A phenylalanine set in a helix was the only aromatic residue in the site examined on the target, a DUF86 domain-containing protein from Oscillospiraceae. The binder was an antibody Fv, with its heavy chain (HC) and light chain (LC) each numbered sequentially. All structures and binding outcomes described here were computed, and none came from an experiment.

Target: MNNKDLNVAQHMVAHCERIERYLNRCNNSLDEFMNDELIQDGVTMQLLAMGELTTHFSEEFKLEHPTEIDWRNFKQLRNVCAHRYGTLDYKTIWDIVIGELPQVKIFFEGIIKE

Starting design: VH: QVQLQQPGTDLVKPGASVKLSCKASGYPLVMDRIHWVKQRPGQGLEWIGNIDFLFDNINQNEKFKNKATLTVDKSSSTAYMHLSSLTSEDSAVYYCAILRGGIQYWGQGTTLTVSS VL: DIVMTQSQKFMSTSVGDRVSVTCKASQNIRRYVAWYQQKPGQSPKALIYSASSRLSGVPDRFTGSGSGTDFTLTISDVQSEDLTEYFCEQYFNFLFTFGGGTKLEIK

Structure prediction before any mutation:
């Protein structure tokens, strides 16, 4: 793993931490999230940034971790966040950040500590 | 605790179709994939394909392209595999699984019997 | 398609022995190999991923090795419960393939 991949992993963790801070502001409540357009937009922008960051990992790094991160789905998430405005399903965004993102954060934290 | 729940058995006639289910519980599946694996009696494991819950993206063994159709219902956390034009060769145990590096969960399998 | 070949379908061993189950890939798949144990009437159980990484709860007597095309699962100090079937699996390039299986039997 090269220094560029390490730097990208650090940015991935930073985005996860920012999303956590945003969710704390809506008390980690689905109802509050669904009624707070500012938090919705902030979380969506972080997911868009994380999806874009997946293109900055080396191909070797992605080949070393083919199942721990679904690289295709992360890249596709960026496109959905960028191009689906006005029709974006915020319940789906919530499910991603509550259900999947903690494991993603743990994975990249492990990469950083190596 | 994560569980993948499958019905235990299904009995069908040749030429019919069947839809096998795999319900996930205790796991936030939004970006994960459900894999389907076939095992005929006394035989090895054969990977059929996988599907993710978020985008319905499918990777599939070409051998099963015209036999198996994979779908998901995100709202019920349930994956489905539709098997068409059943023959005795389709009699097998069908497993669903999450296969994610050091995280792996297997259903108990559905035993499908195709018999006249 | 990447073919995974387990050349021996059956192997004889004794409790306390060391046995090695081999698997050969039809192309370089780096370290993207998993090993599974399956007891009769049960779902497969993953033992090893990434060629040599043990899953949580898997005894130390199971070790995986190899990279590229040649992979080995070694069982040291074989126990009676280890006398069952083992499959290798590749997960390179998002398409998964299992080996044909190797059944360990009492000598």
């Amino acid at each position: 793993m090269n220094n560029k991949d390490l730097n990208v992993a650090q940015h991935m963790v930073a985005h996860c931490e920012r999303i956590e801070r945003y969710l704390n502001r809506c008390n980690n409540s689905l109802d509050e999230f669904m009624n707070d357009e500012l938090i919705q937009d902030g979380v969506t922008m972080q997911l868009l940034a994380m999806g874009e960051l997946t293109t900055h990992f080396s191909e070797e790094f992605k080949l070393e971790h083919p199942t721990e991160i679904d690289w295709r789905n992360f890249k596709q998430l960026r496109n959905v966040c960028a191009h689906r405005y006005g029709t974006l399903d915020y319940k789906t965004i919530w499910d991603i950040v509550i259900g999947e993102l903690p494991q993603v954060k743990i994975f990249f934290e492990g990469i950083i500590k190596e | 605790q994560v569980q993948l729940q499958q019905p235990g058995t299904d009995l069908v006639k040749p030429g019919a179709s069947v839809k096998l289910s795999c319900k996930a519980s205790g796991y936030p599946l939004v970006m994960d994939r459900i894999h389907w694996v076939k095992q005929r009696p006394g035989q090895g494991l054969e990977w059929i394909g996988n599907i993710d819950f978020l985008f319905d993206n499918i990777n599939q063994n070409e051998k099963f392209k015209n036999k198996a159709t994979l779908t998901v219902d995100k709202s019920s956390s349930t994956a489905y595999m539709h098997l068409s034009s059943l023959t005795s060769e389709d009699s097998a145990v069908y497993y669903c699984a999450i296969l994610r590096g050091g995280i792996q969960y297997w259903g108990q399998g559905t035993t499908l019997t195709v018999s006249s | 398609d990447i073919v995974m070949t387990q050349s021996q379908k059956f192997m004889s061993t004794s409790v306390g022995d060391r046995v090695s189950v081999t698997c050969k890939a039809s192309q370089n798949i780096r370290r993207y190999v998993a090993w599974y144990q399956q007891k009769p009437g049960q779902s497969p159980k993953a033992l090893i991923y990434s060629a040599s990484s043990r899953l949580s709860g898997v005894p130390d007597r199971f070790t995986g090795s190899g990279s590229g095309t040649d992979f080995t699962l070694t069982i040291s100090d074989v126990q009676s419960e280890d006398l069952t079937e083992y499959f290798c699996e590749q997960y390179f390039n998002f398409l998964f393939t299992f080996g044909g299986g190797t059944k360990l039997e009492i000598k």

The starting design had no reliably predicted binding pose.

## Design 1

HC p.Phe55Tyr and LC p.Tyr32Arg together ranked lower than the starting design. They added a hydroxyl in CDR-H2 and a positive charge in CDR-L1. Neither structure was certain enough to explain the decline.

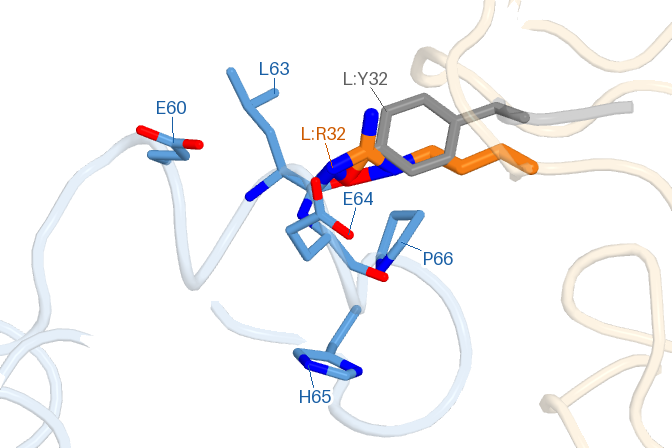
LC p.Tyr32Arg near target Glu60, Leu63, Glu64 and Pro66, with the old side chain gray, the new one orange and target residues blue. Only one of the repeated predictions is pictured each time, with dashes for its possible hydrogen bonds; the discussion ignores those that don't recur across predictions.

## Design 2

LC p.Phe92Tyr was predicted to be neutral. The extra hydroxyl in CDR-L3 left the pose unresolved, and the starting design was retained.

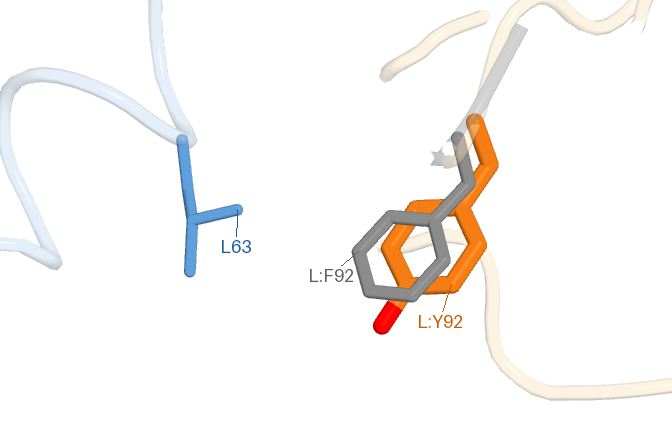
LC p.Phe92Tyr near target Leu63.

## Design 3

HC p.Asn57Ala ranked worse. It removed a hydrogen-bonding amide from CDR-H2, but without a dependable pose no particular bond could be implicated.

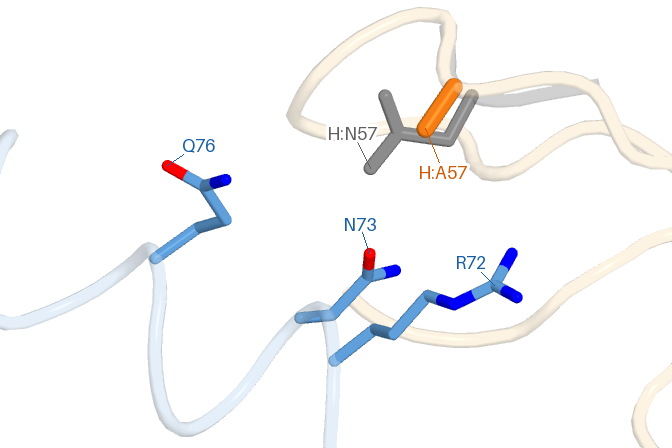
HC p.Asn57Ala near target Arg72, Asn73 and Gln76.

## Design 4

HC p.Phe55Leu was predicted to be deleterious. The side chain stayed hydrophobic while losing its ring, and its contacts remained uncertain.

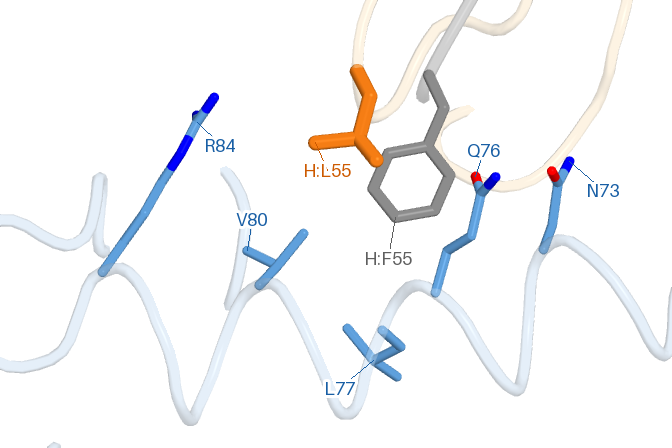
HC p.Phe55Leu near target Asn73, Gln76, Leu77 and Val80.

## Design 5

HC p.Tyr27Arg with HC p.Ile103Leu ranked far higher and became the best design so far. A defined pose emerged. In CDR-H1, Arg27 lay against target Gly99 and Gln103, hydrogen-bonding to the glycine backbone and to the glutamine. In CDR-H3, Leu103 also rested on target Gln103. Arginine's long reach and hydrogen-bond donors plausibly suited this polar helix surface, although the two substitutions were not separated.

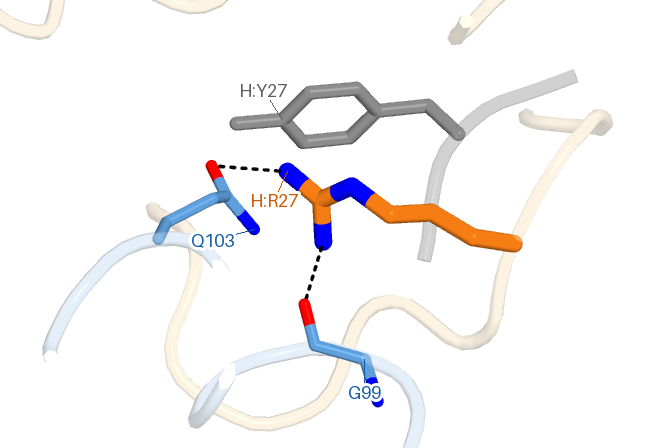
HC p.Tyr27Arg beside target Gly99 and Gln103.

## Design 6

With HC p.Phe55Ile, predicted affinity was lower. Phe55 had covered target Asn73, Gln76, Leu77 and Val80, whereas isoleucine reached only Gln76. Neighboring contacts shifted, and HC Asn57 lost its hydrogen bond to target Asn73. The broad ring apparently spanned this helix better than a branched side chain could.

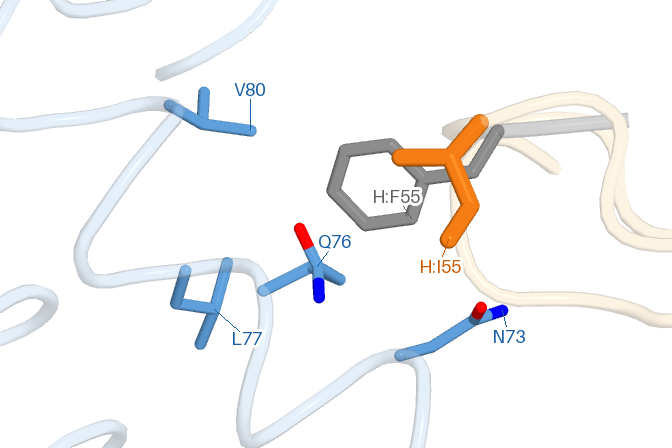
HC p.Phe55Ile beside target Asn73, Gln76, Leu77 and Val80.

## Design 7

LC p.Tyr32Lys was predicted to be beneficial and was carried forward. Tyrosine had contacted target Leu63, Glu64 and Pro66, hydrogen-bonding to the backbone of the first two. Lysine gave up Leu63, kept the rest and added a salt bridge to Glu64, as did nearby LC Arg30. Charge pairing probably outweighed the lost contacts. Arginine at position 32 had been tried only with a second substitution and without a defined pose, so it offered no clean comparison.

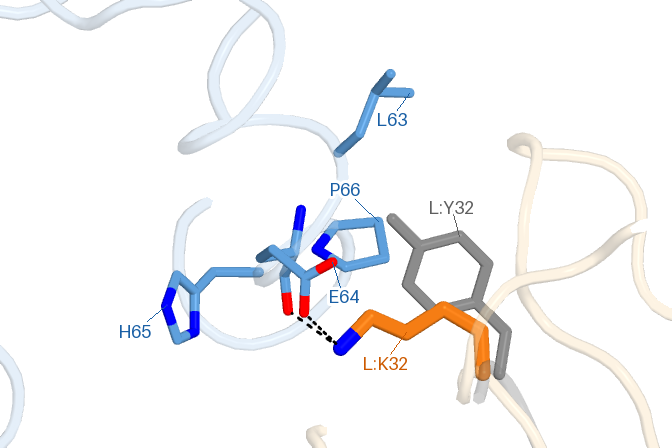
LC p.Tyr32Lys beside target Leu63, Glu64 and Pro66.

## Design 8

Combining HC p.Arg27Tyr with LC p.Tyr49Phe ranked far worse than the best design so far. The restored Tyr27 made no persistent contact, forfeiting arginine's hold on target Gly99 and Gln103, and HC Pro28 slipped off target Ile98. The LC framework tyrosine had only grazed target Glu68, and phenylalanine made no lasting contact. The HC reversion was thus the likelier cause, though it was not isolated.

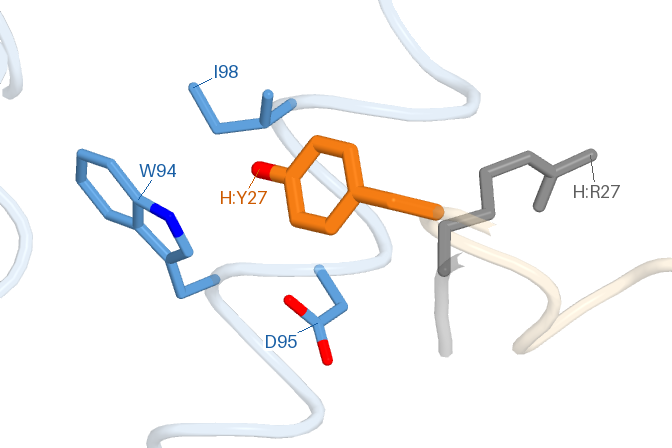
HC p.Arg27Tyr near target Trp94, Asp95 and Ile98, with the old binder superimposed on the new pose.

## Design 9

HC p.Pro28Ile was predicted to be strongly deleterious. Proline had nestled against target Asp95, Ile98 and Gly99, and with isoleucine the pose became unreliable. Its compact, rigid ring may have both fitted the helix and shaped CDR-H1.

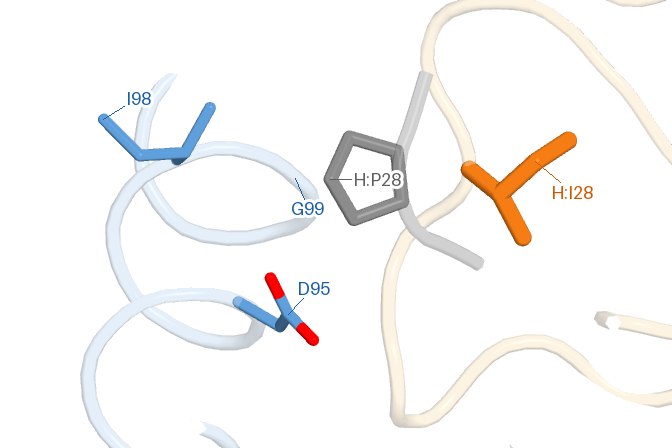
HC p.Pro28Ile near target Asp95, Ile98 and Gly99, with the variant superimposed on the earlier pose.

## Design 10

The triple substitution HC p.Arg27Glu, p.Pro28Tyr and p.Val30His ranked far lower. No credible pose remained to preserve the CDR-H1 contacts, including those of Val30 with target Asp95 and Ile96. Negative charge near an acidic helix, loss of the proline and added bulk could each have contributed.

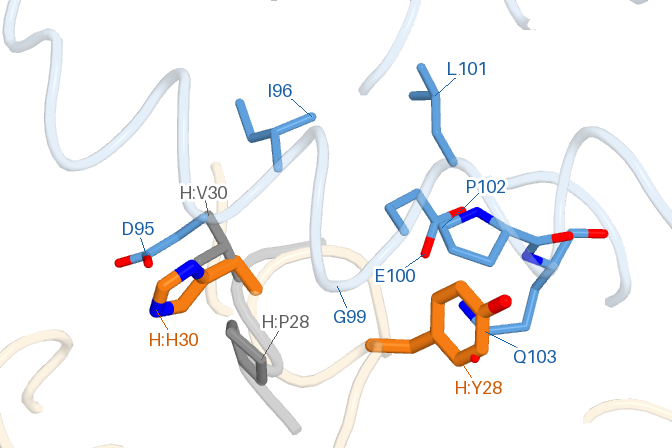
HC p.Val30His and p.Pro28Tyr near target Asp95, Ile96, Gly99 and Glu100, with the variant superimposed on the earlier pose.

## Design 11

Predicted affinity fell sharply with HC p.Asp52Lys. The CDR-H2 aspartate had touched and hydrogen-bonded to target Asn73, while the lysine variant had no well-defined pose. A long cation probably could not replace a short hydrogen-bond acceptor here, even on a largely acidic site.

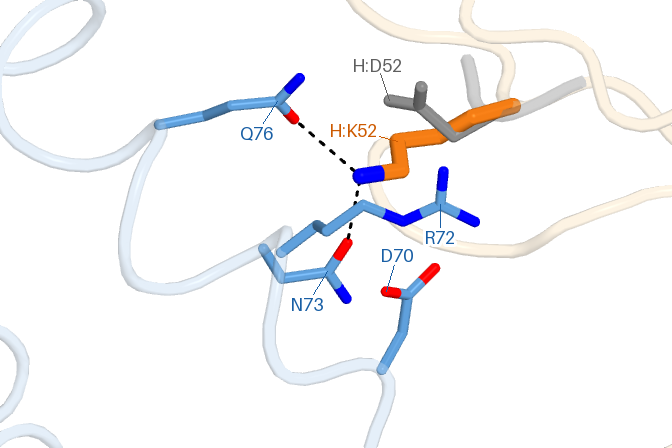
HC p.Asp52Lys near target Asp70, Arg72, Asn73 and Gln76.

## Design 12

HC p.Leu54Met, HC p.Ile58Lys and LC p.Tyr49Val together ranked better, and all were kept. In CDR-H2, Met54 sat against target Ile96 as leucine had, and Lys58, like isoleucine, only brushed target Arg72. LC Val49 lost tyrosine's marginal contact with target Glu68. These small differences did not explain the gain or single out a substitution.

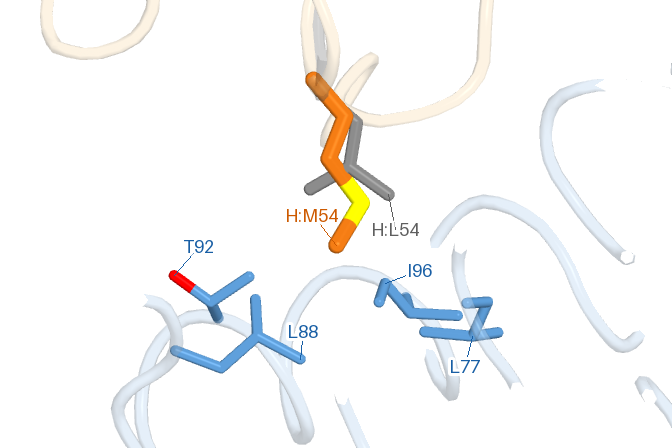
HC p.Leu54Met near target Leu77, Leu88, Thr92 and Ile96.

## Design 13

HC p.Leu29Phe ranked higher and became the best design so far. Neither side chain consistently touched the target, so contacts did not account for the result. The larger ring may have supported CDR-H1 from within.

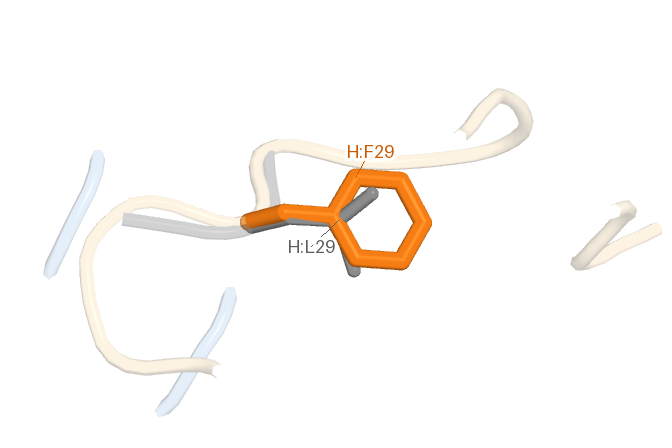
HC p.Leu29Phe, with no target residue close enough to be drawn.

## Design 14

Together, HC p.Arg33His, LC p.Tyr91Leu and LC p.Phe94Ile were predicted to be highly deleterious. In CDR-H1, histidine replaced a salt bridge to target Asp70 with a hydrogen bond and packing. In CDR-L3, Leu91 only skimmed target Pro66 and Thr67, where tyrosine had packed, and position 94 stayed peripheral. CDR-H3 also lost hydrogen bonds to target Thr67 and Glu68. The grip on this target loop seemed to loosen at several points at once.

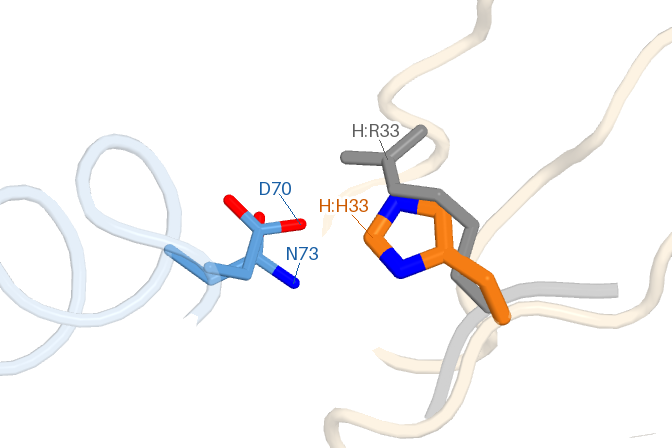
HC p.Arg33His near target Asp70 and Asn73.

## Design 15

HC p.Arg100Ser ranked much worse. The CDR-H3 arginine had formed a salt bridge with target Glu100, hydrogen-bonded to the Glu68 backbone and lain along Glu68 and Gln103. Serine made only a hydrogen bond to the backbone of target Thr67, and CDR-H1 traded hydrophobic packing for backbone hydrogen bonds. Serine presumably lacked the length and charge to link the target's loop and helix.

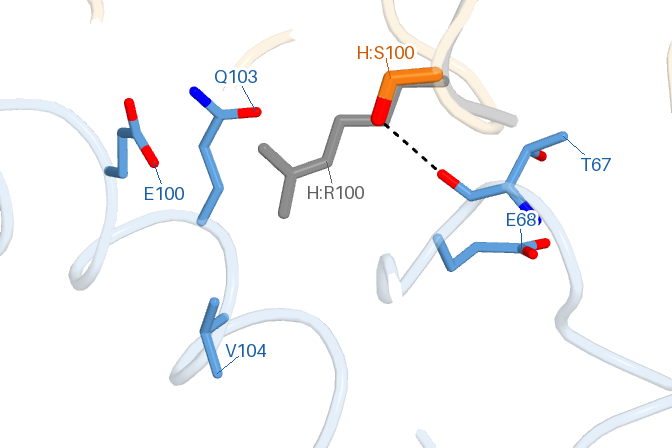
HC p.Arg100Ser near target Thr67, Glu68, Glu100 and Gln103.

## Design 16

For HC p.Phe55Leu with HC p.Leu103Phe, predicted affinity was far lower. Leu55 kept target Gln76 but lost Asn73 and Val80, and adjacent HC Met54 left target Thr92 and Ile96. Phe103 did not maintain leucine's contact with target Gln103. The loss at position 55 echoed the isoleucine variant, but each substitution's share was unknown.

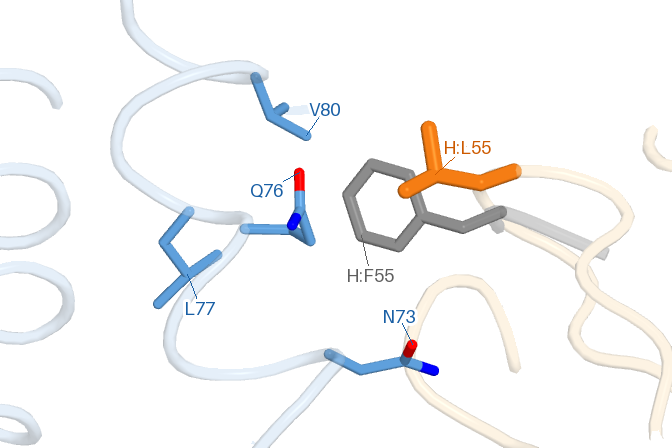
HC p.Phe55Leu beside target Asn73, Gln76, Leu77 and Val80.

## Design 17

HC p.Arg100Leu also ranked far lower. Leucine made only glancing contact with target Thr67 and Gln103, the salt bridge and backbone hydrogen bond disappeared, and CDR-H1 shifted as it had with serine. Hydrophobic bulk appeared no better a replacement for arginine's reach and charge.

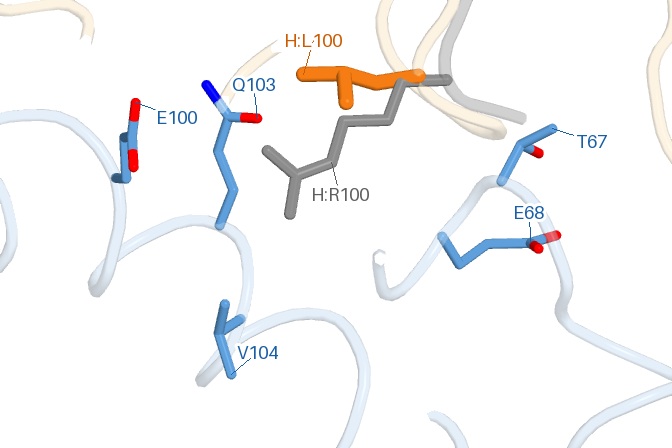
HC p.Arg100Leu near target Thr67, Glu68, Glu100 and Gln103.

## Design 18

HC p.Val30Tyr was predicted to be deleterious. Tyrosine kept valine's contacts with target Asp95 and Ile96, reached Thr92 and hydrogen-bonded through its own backbone to Glu100. However, HC Arg27 lost its bond to target Gly99, HC Pro28 left Ile98 and HC Met31 left Asn73. The larger residue seemed to gain contacts by displacing its neighbors.

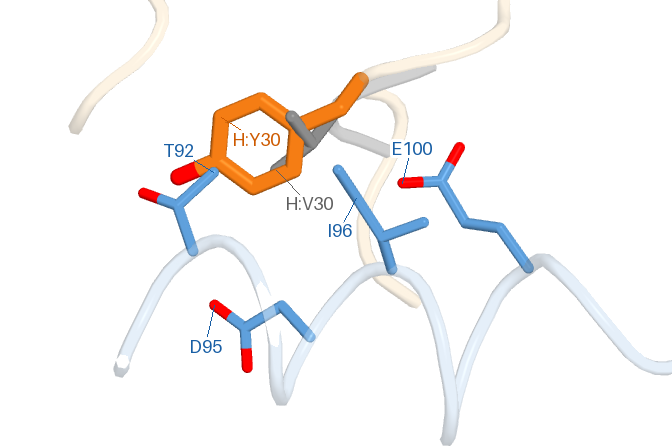
HC p.Val30Tyr beside target Thr92, Asp95, Ile96 and Glu100.

## Final design and target preferences

Design 13 was the best overall, ranking far above the start with a confidently predicted interface. It carried HC p.Tyr27Arg, p.Leu29Phe, p.Leu54Met, p.Ile58Lys and p.Ile103Leu, together with LC p.Tyr32Lys and p.Tyr49Val.

Final design: VH: QVQLQQPGTDLVKPGASVKLSCKASGRPFVMDRIHWVKQRPGQGLEWIGNIDFMFDNKNQNEKFKNKATLTVDKSSSTAYMHLSSLTSEDSAVYYCAILRGGLQYWGQGTTLTVSS VL: DIVMTQSQKFMSTSVGDRVSVTCKASQNIRRKVAWYQQKPGQSPKALIVSASSRLSGVPDRFTGSGSGTDFTLTISDVQSEDLTEYFCEQYFNFLFTFGGGTKLEIK

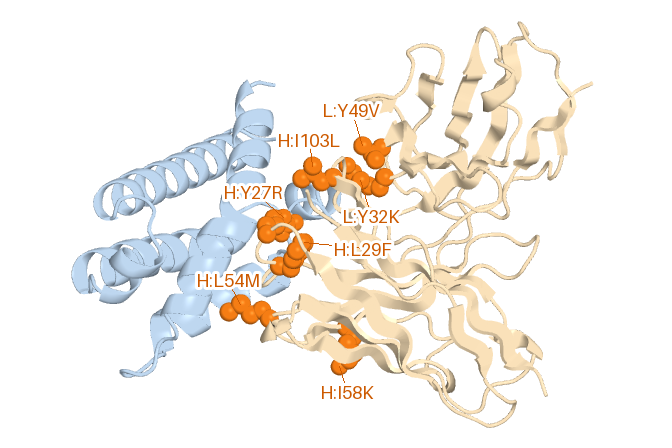
The final complex, with the target pale blue, the binder pale orange and side chains differing from the start shown as orange spheres.

The predictions favored long, basic side chains facing the target's acidic residues: HC Arg100 at Glu100, HC Arg33 at Asp70, LC Lys32 at Glu64 and LC Arg30 at Glu60 and Glu64. Of these, only HC position 100 and LC position 32 were changed alone. HC Arg27 supplied hydrogen bonds to target Gly99 and Gln103.

Along target Asp95 to Gly99, the models preferred compact HC Pro28 and Val30. Around target Asn73, they preferred the ring of HC Phe55 and the short polar groups of HC Asp52 and Asn57. HC Met31, Met54 and Leu103 and LC Tyr91 added packing, while HC Phe29 was favored without touching the target.

The predictions argued against shortening and neutralizing HC Arg100, placing lysine at HC position 52, exchanging HC Phe55 for a branched aliphatic residue, or enlarging HC positions 28 and 30.